The target is an NlpC/P60 domain-containing protein from Streptosporangiaceae.

Target sequence: MPLKPIGAAEPARPGDPLTKSEPIPRPKDTPGQSAHSTPSDPTRPSTTETKRGQKAAEAALDQLGTAFSWGGGSATGPTRGIGRGSDTVGFDCSGLTLHAWAKAGVELGHYTGTQFRQGRRITLADLQVGDLVFFGGEDRDPTHVGLYIGEGIMVHAPKSGEVVKKTNFMDSSYYRPRYRGAVRP

Starting minibinder sequence: QRLIIKGYVLLSAKFFYVPYTKQWYYDFIFQRGKKVVTIHDPHNGENDDIEEIISKLKIVIERVVKDEKEQ

Predicted structure:
């Protein structure tokens, strides 16, 4: 059986180098501004985008400690998974992000590849709270997704036997080289 | 015999170990036209139940097809 190289050797998709990620992106929206001060800079998120992302992040954080379940998760909460996951009420990676964004009023597909294409591509420098961050799969669809909560940290459902947790993916020897980019739903 | 689910044809099943997660996985790669779906399925050392595997693959592909129709 072919073994994948150790994770540090696999590059992210072009345009998303992890070596430029030392600064942690911050929300760029200013809550006190009036609705008529819309920025003309296409890289600056709107007030609505920022509020939806924060709502999605809050929903994902509410699930810290919920079990991983393969195939699990829904718009309204954790569910029994599929196959061996049918014994566990919880989320898989895309089920958690689907749930989180449903709380912000956005419907995502329950597949990482679908989610990888459900929104605007976001560079590492422009990451904001709520953005979906993707990993793995080399040049195919990513195999893992998490929800960015700032400072290089995602909330995600990592694997069977674990729970929804925070992971600093920018400092991870496993996730950093497997980074595939981000999507803002 | 090729496995076909909703027009998606199984192209390969790759079996590999990931040291970070300490698990073996199957990657099932399906294709329909230009669309490719990768199903990343952990294998925990239990007996392979072909019917259970197939039913999991069907559910994932059906979710993908549902999302395609809503675009």
């Amino acid at each position: 059986m072919p073994l994948k190289p150790i994770g540090a050797a696999e590059p992210a998709r072009p345009g998303d180098p992890l070596t430029k990620s030392e600064p942690i992106p911050r929300p760029k929206d200013t809550p006190g501004q009036s609705a008529h001060s819309t920025p003309s800079d296409p890289t600056r998120p709107s007030t609505t985008e920022t509020k939806r992302g924060q709502k999605a992040a809050e929903a994902a954080l509410d699930q810290l400690g919920t079990a991983f379940s393969w195939g699990g998760g829904s718009a309204t909460g954790p569910t029994r998974g599929i196959g061996r996951g049918s014994d566990t009420v919880g989320f898989d990676c895309s089920g958690l992000t689907l749930h989180a964004w449903a709380k912000a009023g956005v419907e995502l597909g329950h597949y990482t590849g679908t989610q990888f294409r459900q929104g605007r591509r976001i560079t590492l420098a422009d990451l904001q709270v709520g953005d979906l961050v993707f990993f793995g799969g080399e040049d195919r669809d990513p195999t893992h997704v998490g929800l960015y909560i700032g400072e290089g940290i995602m909330v995600h459902a990592p694997k069977s036997g674990e729970v929804v947790k925070k992971t600093n993916f920018m400092d991870s020897s496993y996730y950093r080289p497997r980074y595939r980019g981000a999507v803002r739903p | 015999q090729r496995l076909i689910i909703k027009g998606y044809v199984l192209l390969s099943a790759k079996f590999f170990y990931v040291p970070y997660t300490k698990q073996w996985y199957y990657d099932f790669i399906f294709q329909r036209g230009k669309k490719v779906v990768t199903i990343h399925d952990p294998h925990n050392g239990e007996n392979d139940d072909i019917e259970e595997i197939i039913s999991k693959l069907k559910i994932v592909i059906e979710r993908v097809v549902k999302d395609e129709k809503e675009q």

All structures and binding outcomes described here are computed, and none has been checked by experiment.

## H43A

What happens when H43A trims a histidine in a binder loop to alanine? Predicted binding is essentially unchanged. Neither side chain makes a lasting contact with the target, which may explain the tolerance, although the binder shifts position. The starting design remains the template, the best design so far, from which each variant is made and against which it is judged.

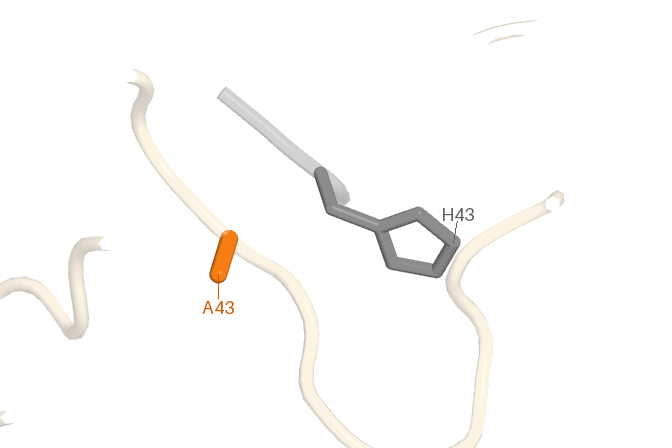
H43A, with the old side chain gray and the new one orange; target residues, blue in close-ups, are too distant to appear here. Dashes in these pictures mark polar contacts in a single prediction; a bond that most other predictions lack is treated as absent in the text.

## K56Y

Can an aromatic ring replace lysine on the binder's helix, as in K56Y? This variant is a poorer predicted binder. K56 lies against target W70, I82 and G83, whereas the tyrosine variant cannot be placed reliably. Lysine's flexible chain may follow this surface better than a rigid ring.

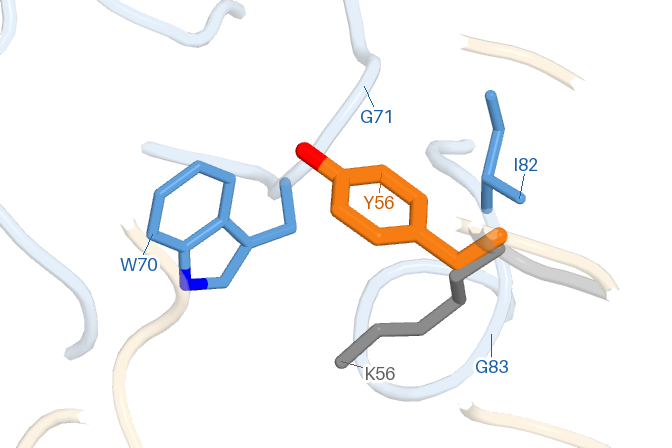
K56Y beside target W70, G71, I82 and G83.

## R63S

How does the helix take R63S, from a long side chain to a short one? Predicted binding is sharply reduced. R63 hydrogen-bonds to the backbone of target G71 and to target H110, against which it also rests. Serine is probably too short to bridge these residues, and the modelled complex becomes uncertain.

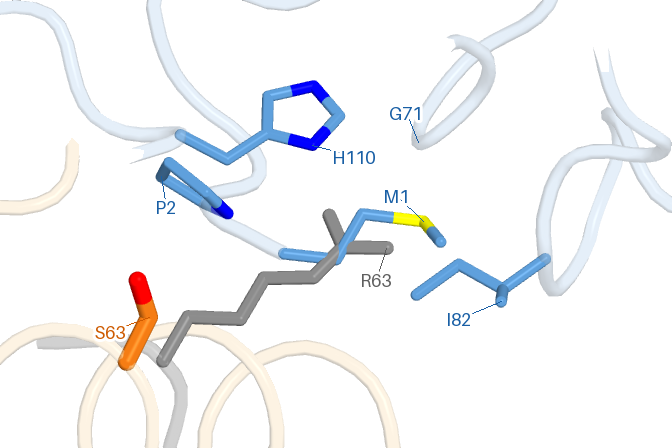
R63S with nearby target residues, including G71, I82 and H110.

## F16W

Is there room for a larger ring, F16W, on the binder's first strand? The change is computed to be unfavorable. F16 has no consistent partner on the target, and the variant has no dependable binding arrangement, so the contacts do not explain the loss.

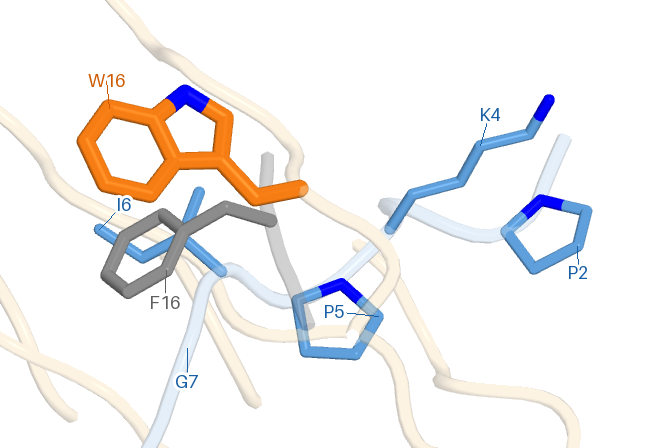
F16W near target P2, K4, P5, I6 and G7.

## P42G

What does P42G do to the binder's third strand? It makes a much poorer predicted binder. P42 sits against target W70, and proline rings generally pair well with aromatic faces. Glycine removes that surface and loosens the backbone, either of which could explain why the binder's placement becomes doubtful.

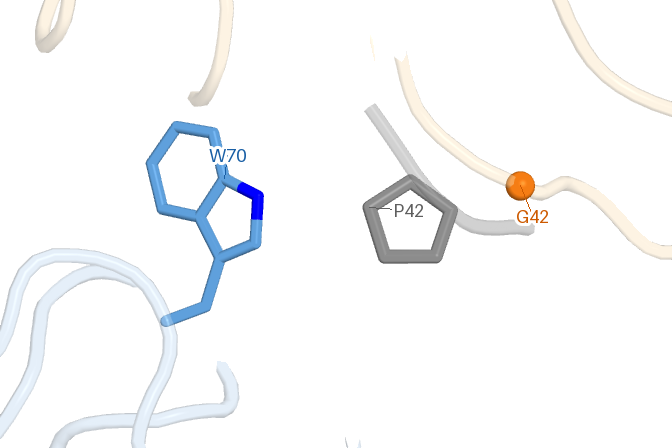
P42G next to target W70.

## Y17L

Can leucine stand in for tyrosine on the first strand, through Y17L? Predicted binding is greatly reduced. Y17 holds no stable contact with the target, yet the variant yields no trustworthy complex. The ring might support the binder's own fold, but the interface offers no explanation.

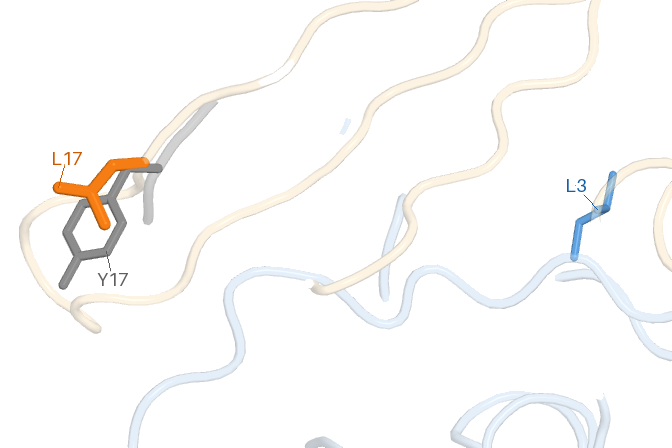
Y17L near target L3.

## D41Y

What if D41Y exchanges an acid on the third strand for an aromatic residue? The result is a much better predicted binder. D41 only grazes target W70, while Y41 settles against it. A broad ring probably suits tryptophan's flat, largely nonpolar surface better than a small carboxylate that prefers water. D41Y enters the template.

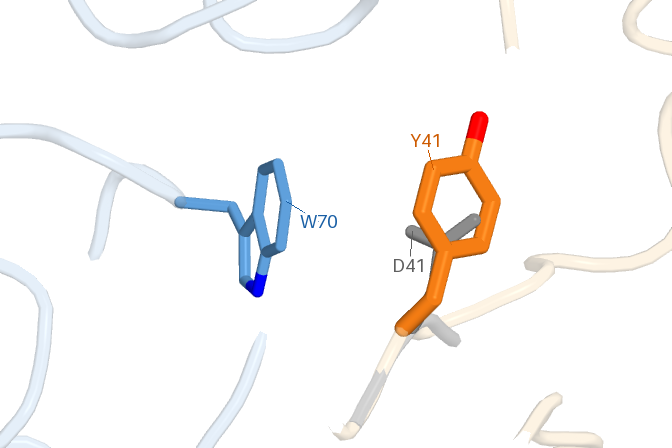
D41Y alongside target W70.

## V37W

Does the same strand accept the extra bulk of V37W? The change is computed to be strongly unfavorable. V37 nestles against target Y111, but with tryptophan there is no reliable fit to examine. A plausible reason is that the large ring crowds a spot suited to compact valine.

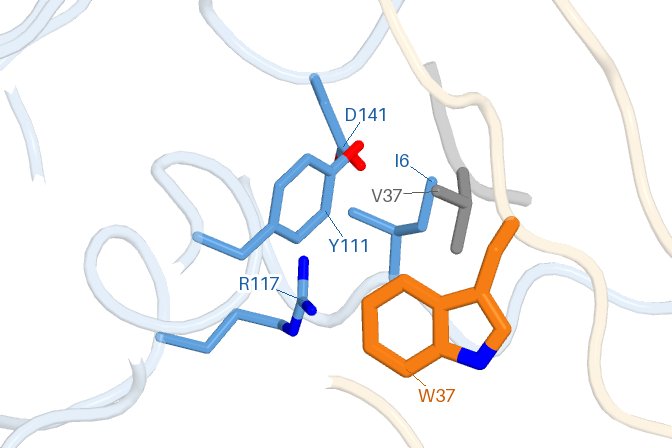
V37W among target I6, Y111, R117 and D141.

## T21F

How does a binder loop fare with T21F? Predicted binding is improved. T21 touches target K159 and forms a backbone hydrogen bond with it. F21 gives up that bond but lies against both K159 and target Y174, so added nonpolar contact may outweigh the loss. The binder also shifts, and its E52 gains a salt bridge with target R84. T21F joins D41Y in the template.

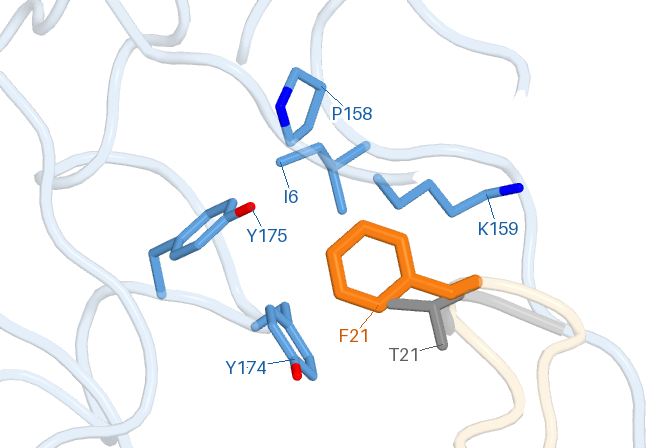
T21F with target I6, P158, K159, Y174 and Y175.

## E70L

What follows when E70L removes a charge near the end of the helix? This change is computed to be favorable. E70 sits near target E107, where the negative charges likely repel, whereas neutral L70 rests against target E107 and Q118.

The binder repositions as well. Its D67 leaves target T114 to touch G109 and hydrogen-bond to the H110 backbone, while binder Q71 meets target R117. Both charge relief and these new contacts may contribute. E70L is carried forward with D41Y and T21F.

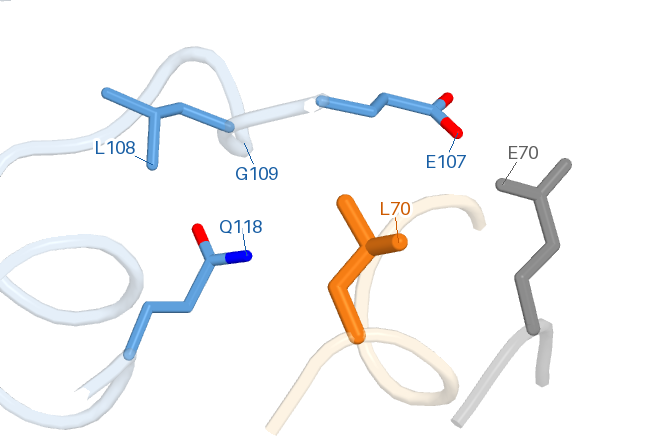
E70L near target E107, L108, G109 and Q118, with the old binder overlaid on the new pose.

## I39M

Are two hydrophobic residues interchangeable when I39M alters the third strand? The variant is a far poorer predicted binder. I39 presses against target W70, which M39 hardly reaches. The binder moves, bringing its Y41 and N44 into contact with target R84, while its E52 loses a hydrogen bond to that residue's backbone. Isoleucine's branched, strand-favoring shape seems to matter beyond hydrophobicity alone.

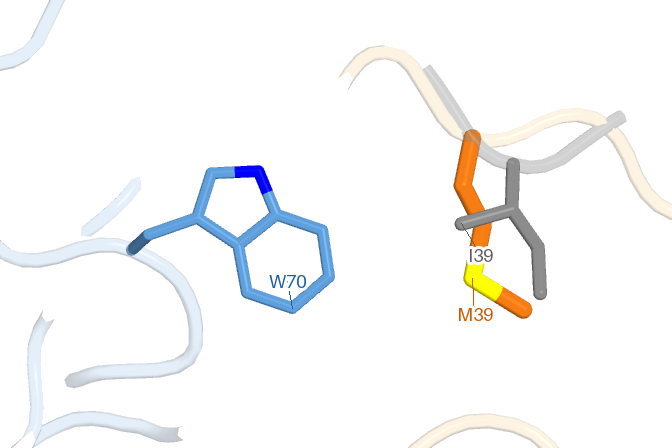
I39M beside target W70.

## F21Y

Does adding a hydroxyl to the loop's phenylalanine, F21Y, matter? Predicted binding stays about level. Y21 keeps the contact with target K159, trades target Y174 for P158, and hydrogen-bonds to target Y175. These exchanges appear to balance, suggesting that either ring serves here. The template keeps F21.

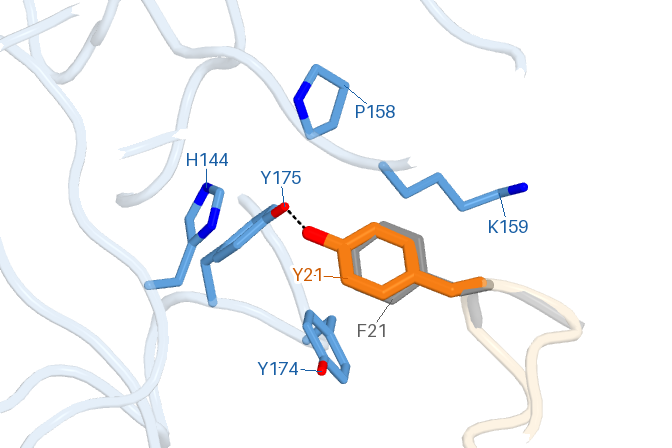
F21Y amid target H144, P158, K159, Y174 and Y175.

## V18I

What does one more carbon, from V18I, bring to the first strand? The change is computed to be roughly neutral. Valine and isoleucine both lean on target Y174, and the extra carbon finds no new partner. V18 stays in the template.

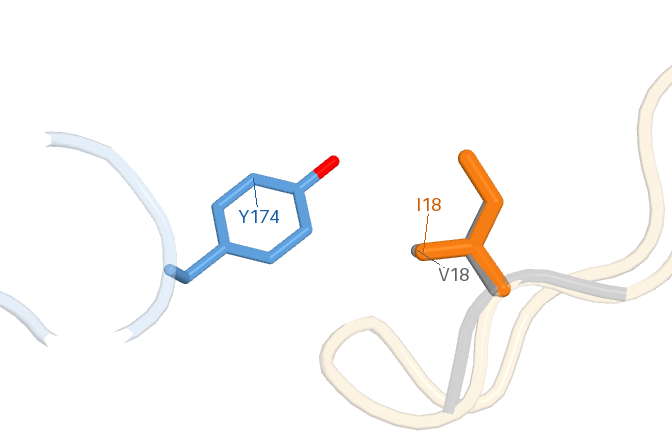
V18I next to target Y174.

## Y25R

How does the second strand respond to a positive charge, Y25R? Predicted binding is severely reduced. Y25 only brushes target K159, and R25 has no persistent contact. Elsewhere, binder V18 loses target Y174, binder K56 loses target W70, and binder E52 loses its bond to the target R84 backbone. Such scattered losses suggest that the tyrosine helps hold the binding face in shape.

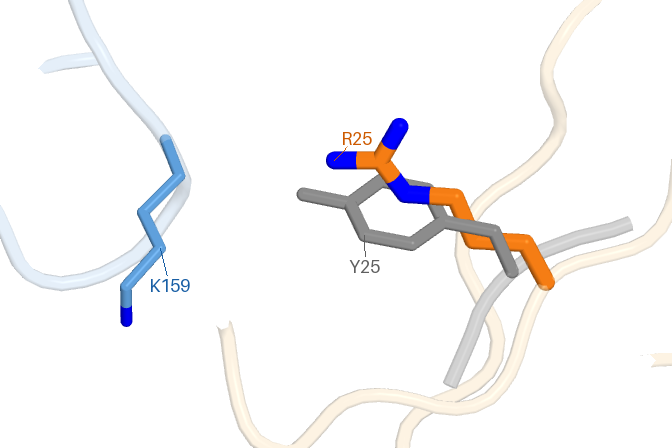
Y25R near target K159.

## H40E

Can glutamate replace histidine on the third strand, as in H40E? This is computed to be highly unfavorable. Both residues touch target T143, but the backbone hydrogen bond from H40 to target W70 disappears. As the binder shifts, its E52 loses the bond to the target R84 backbone and its L70 parts from target E107. Histidine may help align the strand, since even a backbone bond can depend on how the side chain fits.

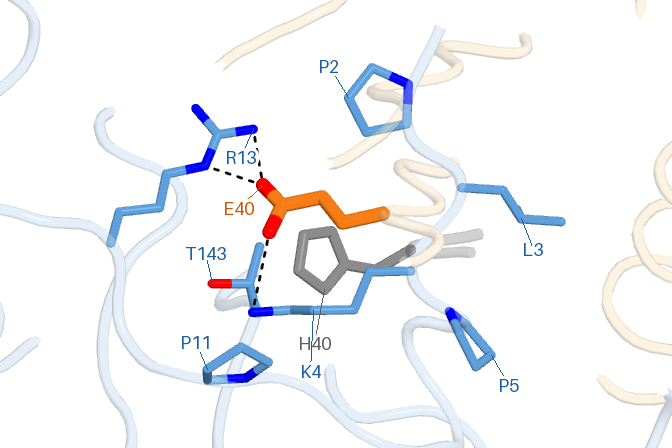
H40E with target T143 and N-terminal target residues including P2, L3 and K4.

## Q71H

What about Q71H, at the binder's C-terminus? Predicted binding is reduced. Q71 lies against target T114 and R117 and hydrogen-bonds to R117, while H71 maintains none of these contacts. Glutamine's flexible amide probably reaches this target helix more easily than histidine's ring, and the template retains it.

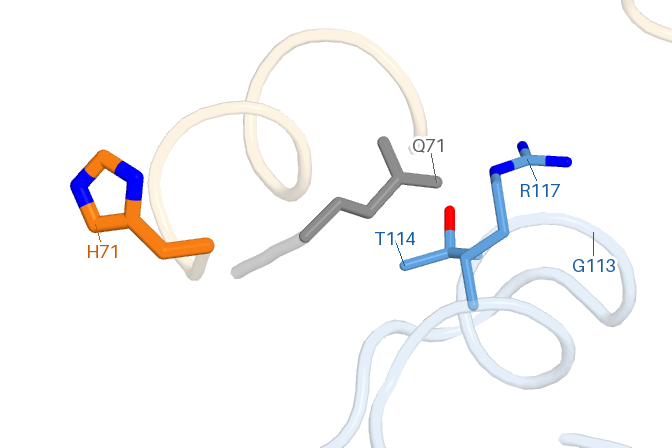
Q71H beside target G113, T114 and R117.

## What the predictions favor

The best design overall carries D41Y, T21F and E70L. It is a far better predicted binder than the start, with a confidently modelled interface.

Final sequence: QRLIIKGYVLLSAKFFYVPYFKQWYYDFIFQRGKKVVTIHYPHNGENDDIEEIISKLKIVIERVVKDEKLQ

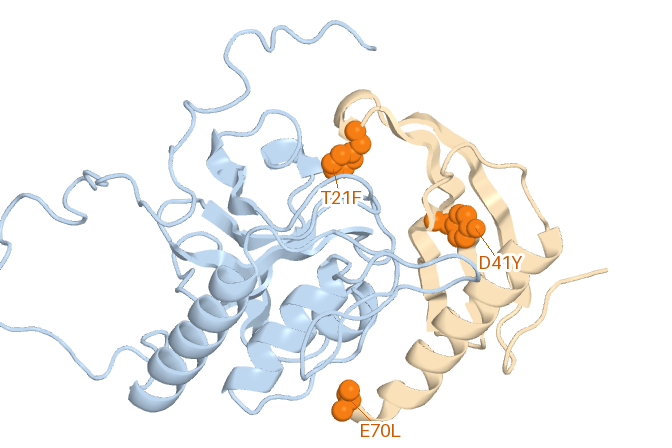
The final complex, with the target pale blue, the binder pale orange, and the side chains from T21F, D41Y and E70L as orange spheres.

The predictions favor a binder that surrounds target W70 with well-fitted side chains: branched I39, aromatic Y41, rigid P42 and flexible K56. Alongside them, they prefer binder H40 with its backbone bond to W70, compact V37 against target Y111, and long, hydrogen-bonding R63 between target G71 and H110.

Elsewhere on the binder, they favor phenylalanine or tyrosine at 21 beside target K159, valine or isoleucine at 18 against target Y174, nonpolar leucine at 70 near target E107, and glutamine at 71 for target R117.

They argue against acids at binder positions 40, 41 and 70, bulky rings at 37 and 56, methionine at 39, and cutting back the side chains at 42 and 63. They also favor keeping binder F16, Y17 and Y25, since a residue with little target contact is not necessarily free to change.